The target is an ATPase from Microbulbifer.

Target sequence: MRTETLQDIIARTRNFHQQLQQRLKESGDASGDTRAALLLDYLCQFEQSLAELVTAIERGADGAALNTWCYEYLNKHPIDHLDADEVLPADAGPDRIMEMVMAYHNEVIGLYRFLHRRMETESSRELMANLKTLEEQQAMQMMQAANRLQDA

Starting binder sequence: METLREKILKKILKEAYEKVKEMKDGEKGLLVVERESKDGKERYEAHLRRMKLGDEVTLDITILRFIKKKNGKNSPYFFYAGTIPLEELEKLIQ

In silico complex, binder last:
């Protein structure tokens, strides 16, 4: 399915968070490092919640914003490869785990920032700004949690 | 002197604290607070999860604000997010 509207973008990023959730669960089940397994479990639950938050923003969004055409912009910022397919080794530590997760979140943040700069209506700009802010705040929250687990 | 935002946040955090005390580790919750303003009806959705990070029990909370303006527009806004140990949350709401 081609990504044509902002609603399609939201669906794509929701699916990405669900994919990442599943990858984190699999990595956590396979991990031999106690601290890494605890972090992976937390991040798995975090991604589940983030997918639900994205859905909540979509549910409340203005229909005109959701239906805003964005196909032409995506030729300059392709999202066709937004997939959580990186494999962590079973012995990956917390730093390696956070590097992977943060890189994925930075891609999503970048997509929302790029679209925000290109939206022509107030409602479409607000929608992209709110999703960008959600992802940024969630990324900071994850870093705080990782730091607390390392200090334990 | 507290701002309106701070008053609203504190009210939501007080209700979240009472709810999270009854939740199991890992459990999700949803708290809705509504208010009327001169610009329309506001709905705050607080998405909660009770977590254990090391030895600390924490609240993961994200609050979204939805404004149904009298001119017909709906606008979801990010309002607040935090990971708050329950001991610190108890102090914040005093």
């Amino acid at each position: 399915m081609r990504t044509e509207t902002l609603q399609d973008i939201i669906a794509r990023t929701r699916n990405f968070h669900q994919q990442l959730q599943q990858r984190l669960k699999e990595s956590g089940d396979a991990s031999g490092d106690t601290r890494a397994a605890l972090l992976l479990d937390y991040l798995c639950q975090f991604e589940q919640s983030l997918a639900e938050l994205v859905t909540a923003i979509e549910r409340g969004a203005d229909g005109a914003a959701l239906n805003t055409w964005c196909y032409e912009y995506l030729n300059k910022h392709p999202i066709d490869h937004l997939d959580a397919d990186e494999v962590l080794p079973a012995d990956a530590g917390p730093d390696r785990i956070m590097e992977m997760v943060m890189a994925y979140h930075n891609e999503v943040i970048g997509l929302y920032r790029f679209l925000h700069r290109r939206m022509e209506t107030e409602s479409s700009r607000e929608l992209m700004a709110n999703l960008k802010t959600l992802e940024e705040q969630q990324a900071m929250q994850m870093m705080q949690a990782a730091n607390r687990l390392q200090d334990a | 002197m507290e701002t309106l935002r701070e008053k609203i946040l504190k009210k939501i955090l007080k209700e979240a604290y009472e709810k999270v005390k009854e939740m199991k580790d890992g459990e999700k919750g949803l708290l809705v607070v509504e208010r009327e303003s001169k610009d329309g009806k506001e709905r705050y959705e607080a998405h909660l999860r009770r977590m254990k990070l090391g030895d600390e029990v924490t609240l993961d909370i994200t609050i979204l604000r939805f404004i149904k303006k009298k001119n017909g527009k709906n606008s979801p806004y990010f309002f607040y997010a935090g990971t708050i140990p329950l001991e610190e949350l108890e102090k914040l709401i005093q």

All structures and binding changes here come from a computer model assessing predicted interfaces, and none is measured.

## Step 1: S75K

Problem: Could S75K cost the binder some of its grip on the target?

Solution: Yes, the predicted grip loosens. On the binder's fourth strand, S75 hydrogen-bonds to target E126. Lysine lies against that glutamate and forms a salt bridge, while binder L53 loses touch with target L149. The contacts do not clearly explain the decline, though an exposed charge pair may gain little over contact with water. The starting design remains the reference, the best design so far.

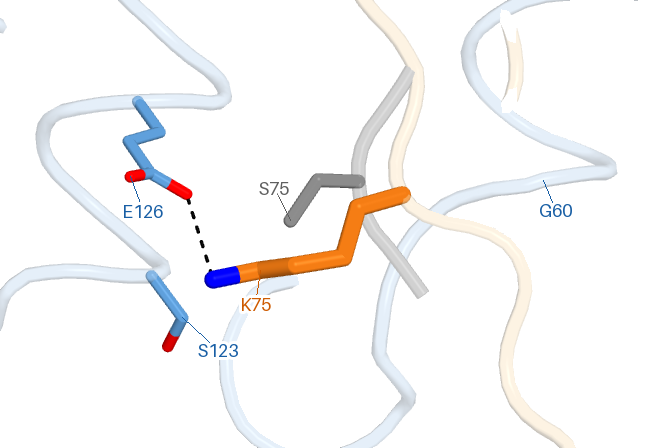
S75K near target G60, S123 and E126, with the old side chain in gray, the new one in orange and target residues in blue. Each close-up shows one of several predicted models, with close polar atoms joined by dashes; the text goes by what most predictions agree on, which may be fewer bonds.

## Step 2: L53W

Problem: Is L53W harmful or helpful to the complex?

Solution: Harmful, the model predicts. Binder L53, on the second strand, rests against target Y42, A145, R148 and L149. Tryptophan misses L149, and binder K28, R49 and M51 also shed contacts. The large, rigid ring probably fits this patch less well than leucine, which stays.

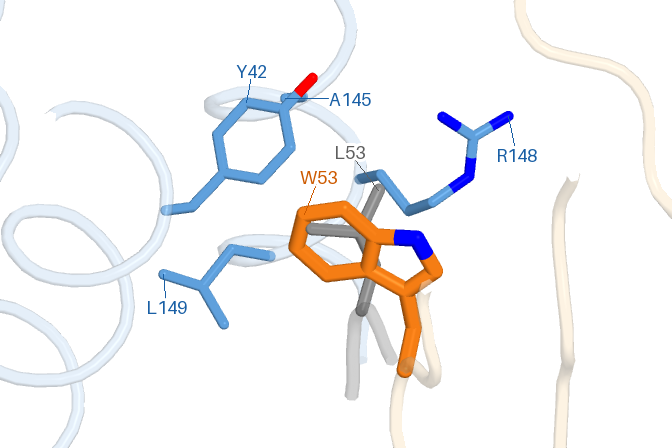
L53W with target Y42, A145, R148 and L149.

## Step 3: M51H

Problem: Does M51H favour binding or disfavour it?

Solution: Neither, by the prediction. Methionine on the binder's second strand lies against target Y42 and Q45. Histidine keeps only Y42, suggesting that the Q45 contact matters little. The reference is unchanged.

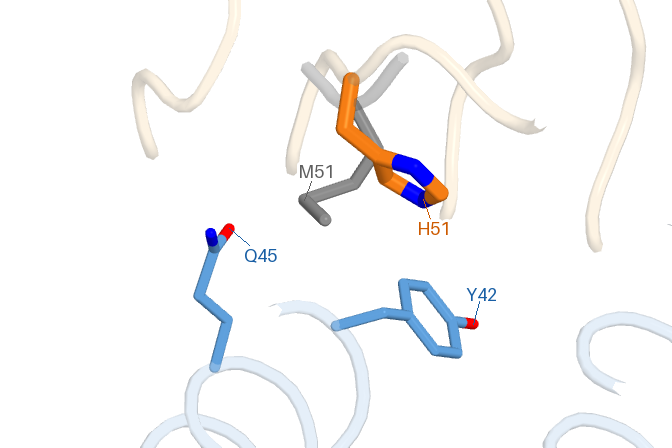
M51H beside target Y42 and Q45.

## Step 4: F78Y

Problem: Up, down or flat: how does F78Y affect binding?

Solution: Down, by a large predicted margin. Binder F78, on the fourth strand, nestles against target T133, L134 and Q137. Tyrosine gains a hydrogen bond to Q137 but loses L134, and binder S75 lets go of target E126. The added hydroxyl probably shifts the ring off a hydrophobic contact worth more than the new bond. F78 stays.

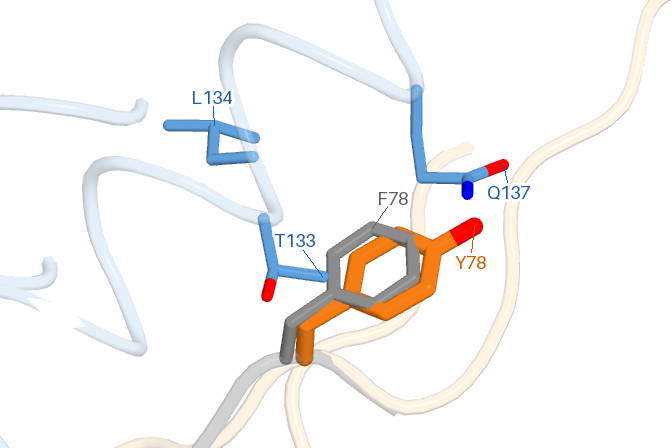
F78Y among target T133, L134 and Q137.

## Step 5: F66Y+A81P

Problem: True or false: the F66Y+A81P variant binds less tightly than the reference.

Solution: True, it is predicted to bind far less tightly. F66, on the binder's third strand, covers target A56 and G60, whereas tyrosine finds no lasting contact. On the fourth strand, A81 only grazes the target. Proline presses against target Q137 and Q141, but neighbouring binder G82 loses its backbone hydrogen bond to Q141. A hydroxyl may suit the nonpolar patch poorly, and proline may distort the strand. Either could be responsible, and neither is kept.

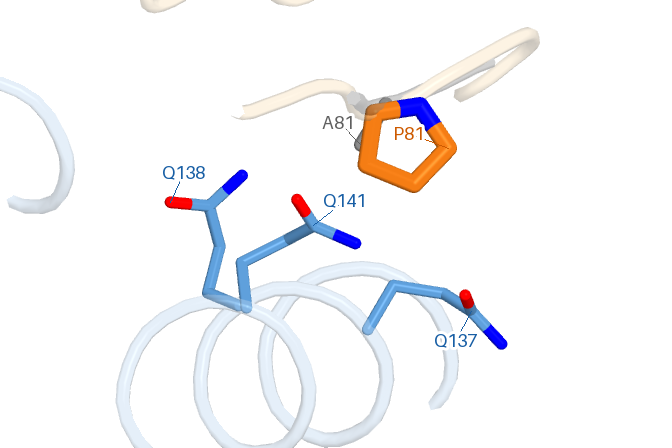
A81P next to target Q137, Q138 and Q141.

## Step 6: E45F+L53I

Problem: Would E45F+L53I help or hurt the interaction?

Solution: Hurt, and badly, in the model. Phenylalanine removes the salt bridge from binder E45, on the second strand, to target R59 and offers no steady replacement. Isoleucine at binder position 53 leaves target Y42 and A145, keeps R148 and L149, and reaches A152. Binder K28 also loses its salt bridge to target E52, while new contacts elsewhere suggest a shifted pose. The two effects cannot be separated, and both changes are dropped.

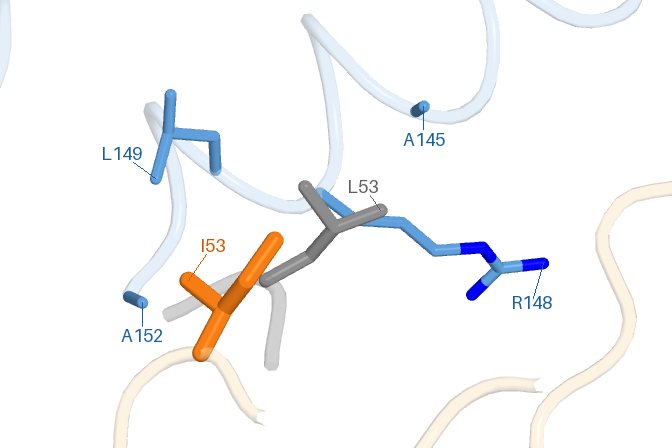
L53I near target A145, R148, L149 and A152, with the old binder laid onto the new pose.

## Step 7: L64A+P85G

Problem: Could L64A+P85G weaken the binder's hold?

Solution: Yes, the predicted hold is far weaker. In the reference, binder L64 on the third strand meets target L53 and I57, and binder P85 on the fourth meets target R148. The model cannot place the variant with confidence, so its contacts are unknown. Lost hydrophobic bulk and a floppier backbone are both plausible causes. The reference stands.

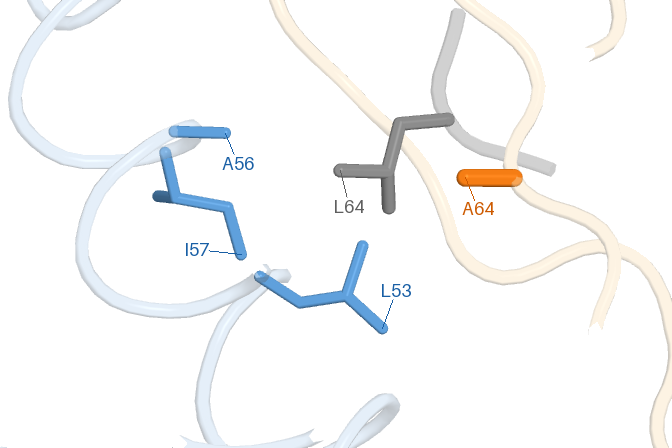
L64A with target L53, A56 and I57.

## Step 8: S75K+Y77F

Problem: Is S75K+Y77F helpful or harmful to the complex?

Solution: Harmful, according to the prediction. Binder S75 and Y77 both hydrogen-bond to target E126. Lysine again makes a salt bridge, while phenylalanine, lacking a hydroxyl, simply leans on the glutamate. S75K also fares worse alone, so this says little against Y77F. Neither is carried forward.

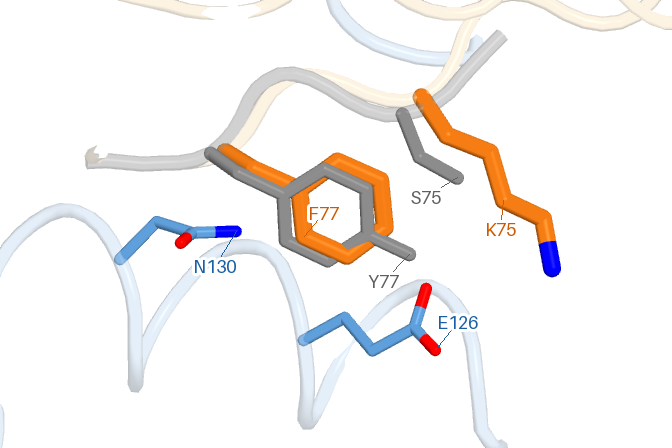
S75K+Y77F beside target E126 and N130.

## Step 9: Y77H+A81S

Problem: Does Y77H+A81S favour binding or disfavour it?

Solution: It favours predicted binding. Histidine trades binder Y77's hydrogen bond to target E126 for close contact with E126 and N130. Serine adds a hydrogen bond to target Q141, which alanine only brushed. Binder F78 also gains a backbone bond to target N130, though that appears in both S75K variants too. Compact polar side chains seem to suit this polar stretch of helix, but neither change can be credited alone. The pair enters the reference.

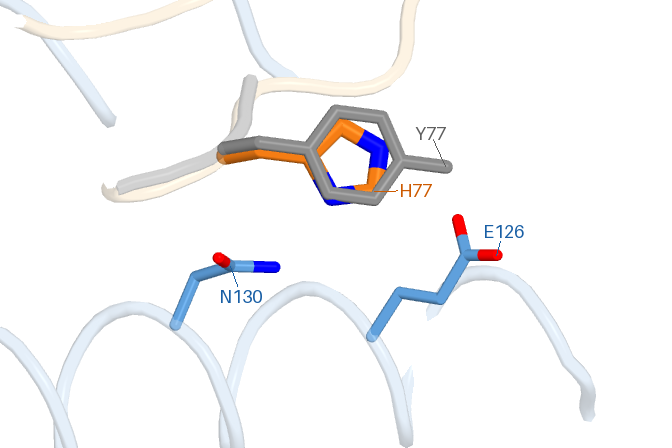
Y77H beside target E126 and N130.

## Step 10: H47Y

Problem: Does H47Y send binding up, down or leave it flat?

Solution: Flat, as modelled. H47, on the binder's second strand, touches target L53. The longer tyrosine also reaches target A56 and hydrogen-bonds to R59, while the binder's own L53 loses target R148. Gains and losses may cancel, and H47 stays.

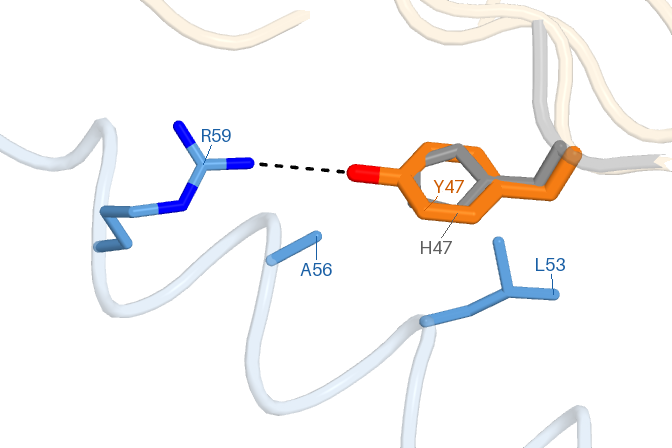
H47Y with target L53, A56 and R59.

## Step 11: G82N

Problem: True or false: the G82N variant binds less tightly than the reference.

Solution: False; predicted binding is roughly equal. Binder position 82 hydrogen-bonds to target Q141 through its backbone, which asparagine does as well as glycine. The new side chain adds no contact and is not kept.

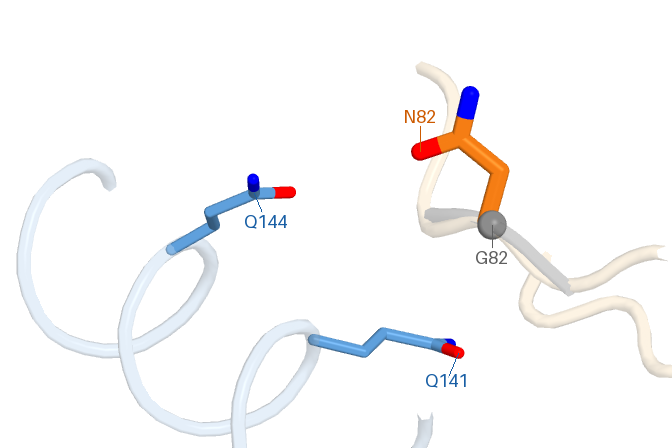
G82N near target Q141 and Q144.

## Step 12: S81H

Problem: Would S81H help or hurt the interaction?

Solution: It is predicted to hurt. Histidine replaces binder S81's hydrogen bond to target Q141 with packing against Q137 and Q141. Binder D60 loses target Y42 and binder L53 loses target L149, although binder M51 picks up target F46. The ring may be too bulky here, nudging the binder's strands out of place. Serine stays.

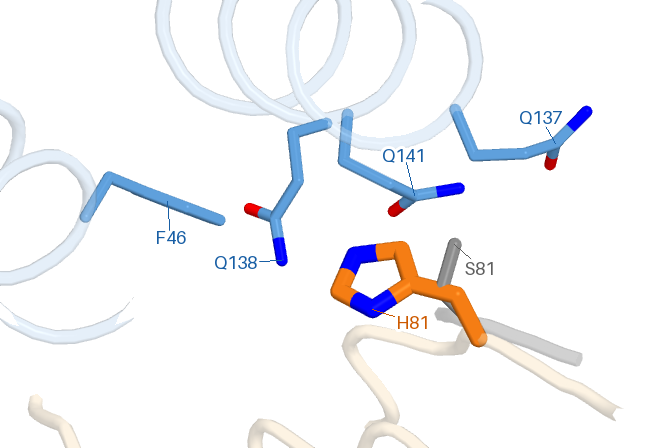
S81H among target F46, Q137, Q138 and Q141.

## Step 13: R49N+N74L

Problem: Could R49N+N74L cost the binder some grip?

Solution: Yes, the computed grip slackens. R49, on the binder's second strand, hydrogen-bonds to target Q45, Q48 and S49, but the shorter asparagine reaches only S49. Binder position 74 skims target G60 as either residue. Farther off, binder L64 loses target L53 and I57, and binder F66 loses G60. The shrunken hydrogen-bond network is a likely cost, though N74L may contribute. Both are discarded.

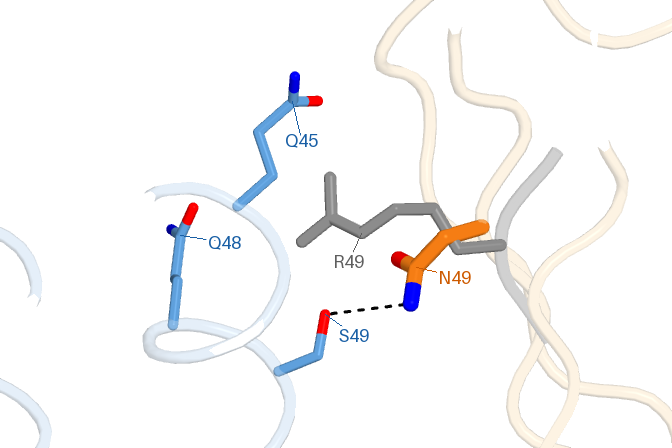
R49N facing target Q45, Q48 and S49.

## Step 14: E56D+L64I

Problem: Is E56D+L64I harmful or helpful to the complex?

Solution: Neither; the prediction is roughly neutral. On the binder's third strand, the shorter aspartate gives up E56's salt bridge to target R148, and binder E88 loses its own. Isoleucine at binder position 64 keeps target I57 but misses target L53. These lost contacts seem dispensable, and the reference is unchanged.

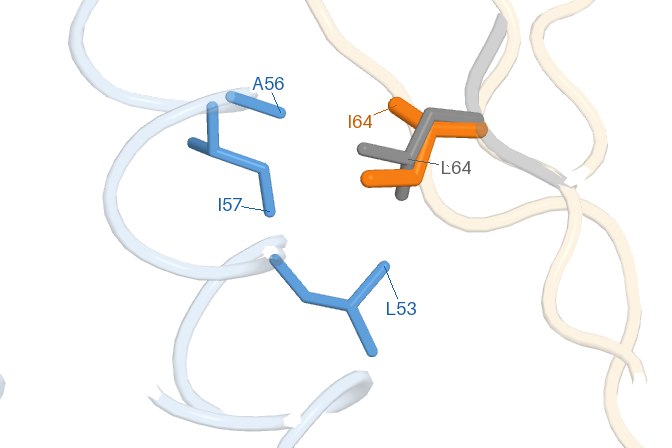
L64I with target L53, A56 and I57.

## Step 15: P76V

Problem: Does P76V favour or disfavour binding?

Solution: Favours it, the model says. At this spot on the binder's fourth strand, proline and valine both sit against target I57, G60 and A61 and make a backbone hydrogen bond to N130. A few contacts disappear elsewhere, including binder S75's bond to target E126, so contacts alone do not explain the gain. Valine suits strands better than proline and may fill this nonpolar patch more comfortably. P76V joins the reference.

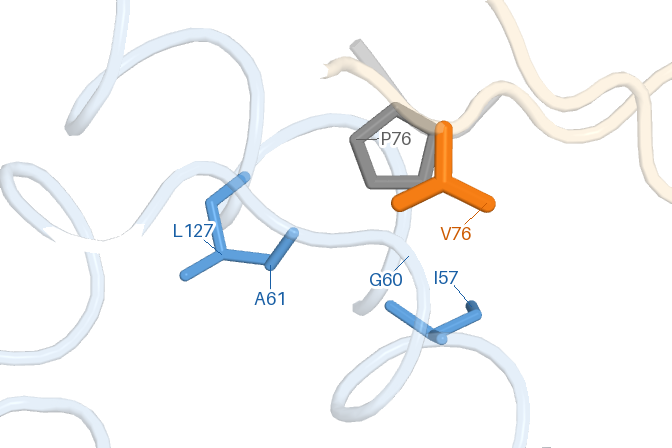
P76V among target I57, G60, A61 and L127.

## Step 16: E56Q

Problem: Up, down or flat: what does E56Q do to binding?

Solution: Flat, in the prediction. Uncharged glutamine loses binder E56's salt bridge to target R148 and makes no steady contact. As in step 14, the bridge appears to add little. E56 stays.

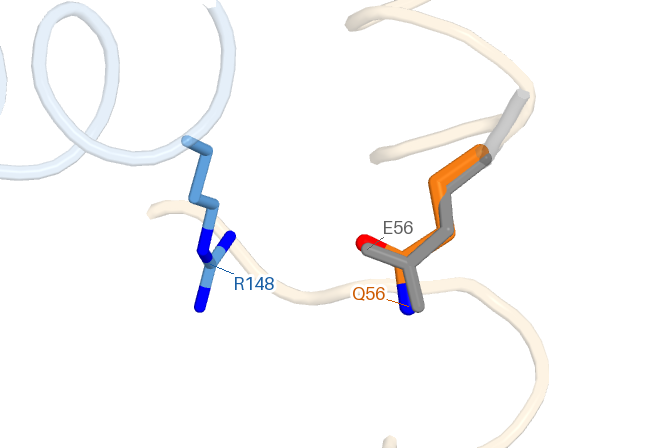
E56Q near target R148.

## Step 17: T83N

Problem: True or false: the T83N variant binds less tightly than the reference.

Solution: False; the modelled binding is about the same. T83, on the binder's fourth strand, hydrogen-bonds to target Q141. Asparagine instead touches target A145 and bonds to R148, while binder D60 takes up Q141. This looks like an even exchange, and T83 remains.

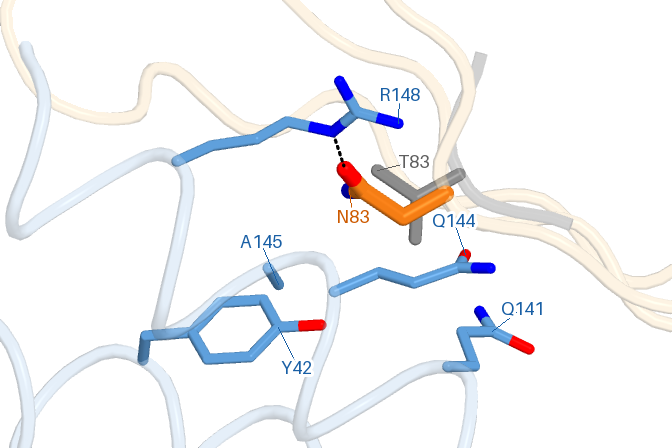
T83N with target Y42, Q141, Q144, A145 and R148.

## Step 18: E88K

Problem: Would E88K help or hurt the interaction?

Solution: Neither, really, in the model. E88, on the binder's second helix, now only grazes target R148, and lysine has no lasting target contact. The position is probably too peripheral for charge reversal to matter. The change is not kept.

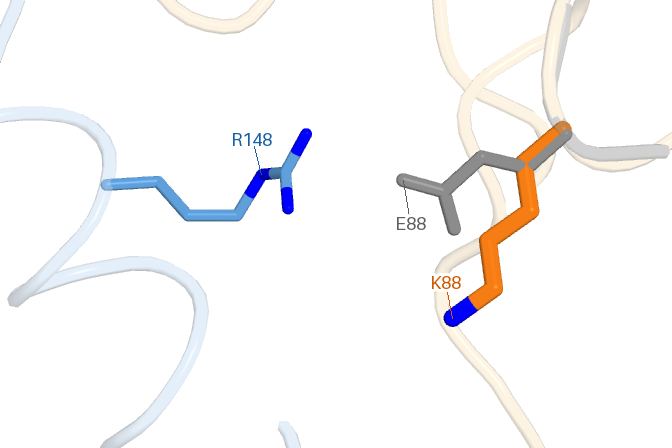
E88K near target R148.

## What this target wants

The best design carries P76V+Y77H+A81S. It is predicted to bind far better than the starting design, with a confidently modelled interface.

Final binder sequence: METLREKILKKILKEAYEKVKEMKDGEKGLLVVERESKDGKERYEAHLRRMKLGDEVTLDITILRFIKKKNGKNSVHFFYSGTIPLEELEKLIQ

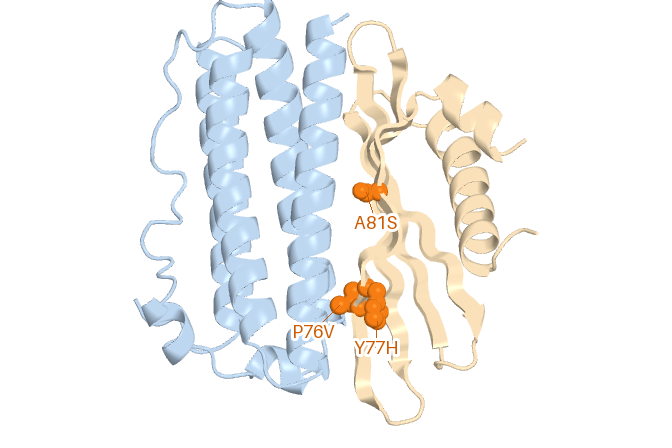
The whole final complex, with the target in pale blue, the binder in pale orange and the side chains that differ from the start as orange spheres.

The predictions favour a sheet of strands laid across the target's helices, with well-fitted nonpolar side chains. The clearest cases are binder F78 against target T133, L134 and Q137, valine at binder position 76 against target I57, G60 and A61, and binder L53 against target Y42 and A145. Binder F66 and a leucine or isoleucine at 64 also look worth keeping, though they were only changed in pairs.

For polar contacts, the predictions favour a small hydrogen-bonding residue at binder position 81 facing target Q141, together with histidine at 77 beside target E126. Binder R49, spanning target Q45, Q48 and S49, and binder E45, paired with target R59, are supported less directly. Binder positions 47, 51, 56, 82, 83 and 88 tolerate the substitutions tried, and salt bridges to target R148 seem optional.

The changes to avoid, by these predictions, are a hydroxyl on the binder's ring at 78, bulky rings at 53 or 81, and lysine at 75. A new hydrogen bond or salt bridge does not by itself improve predicted binding, especially when it displaces good hydrophobic packing.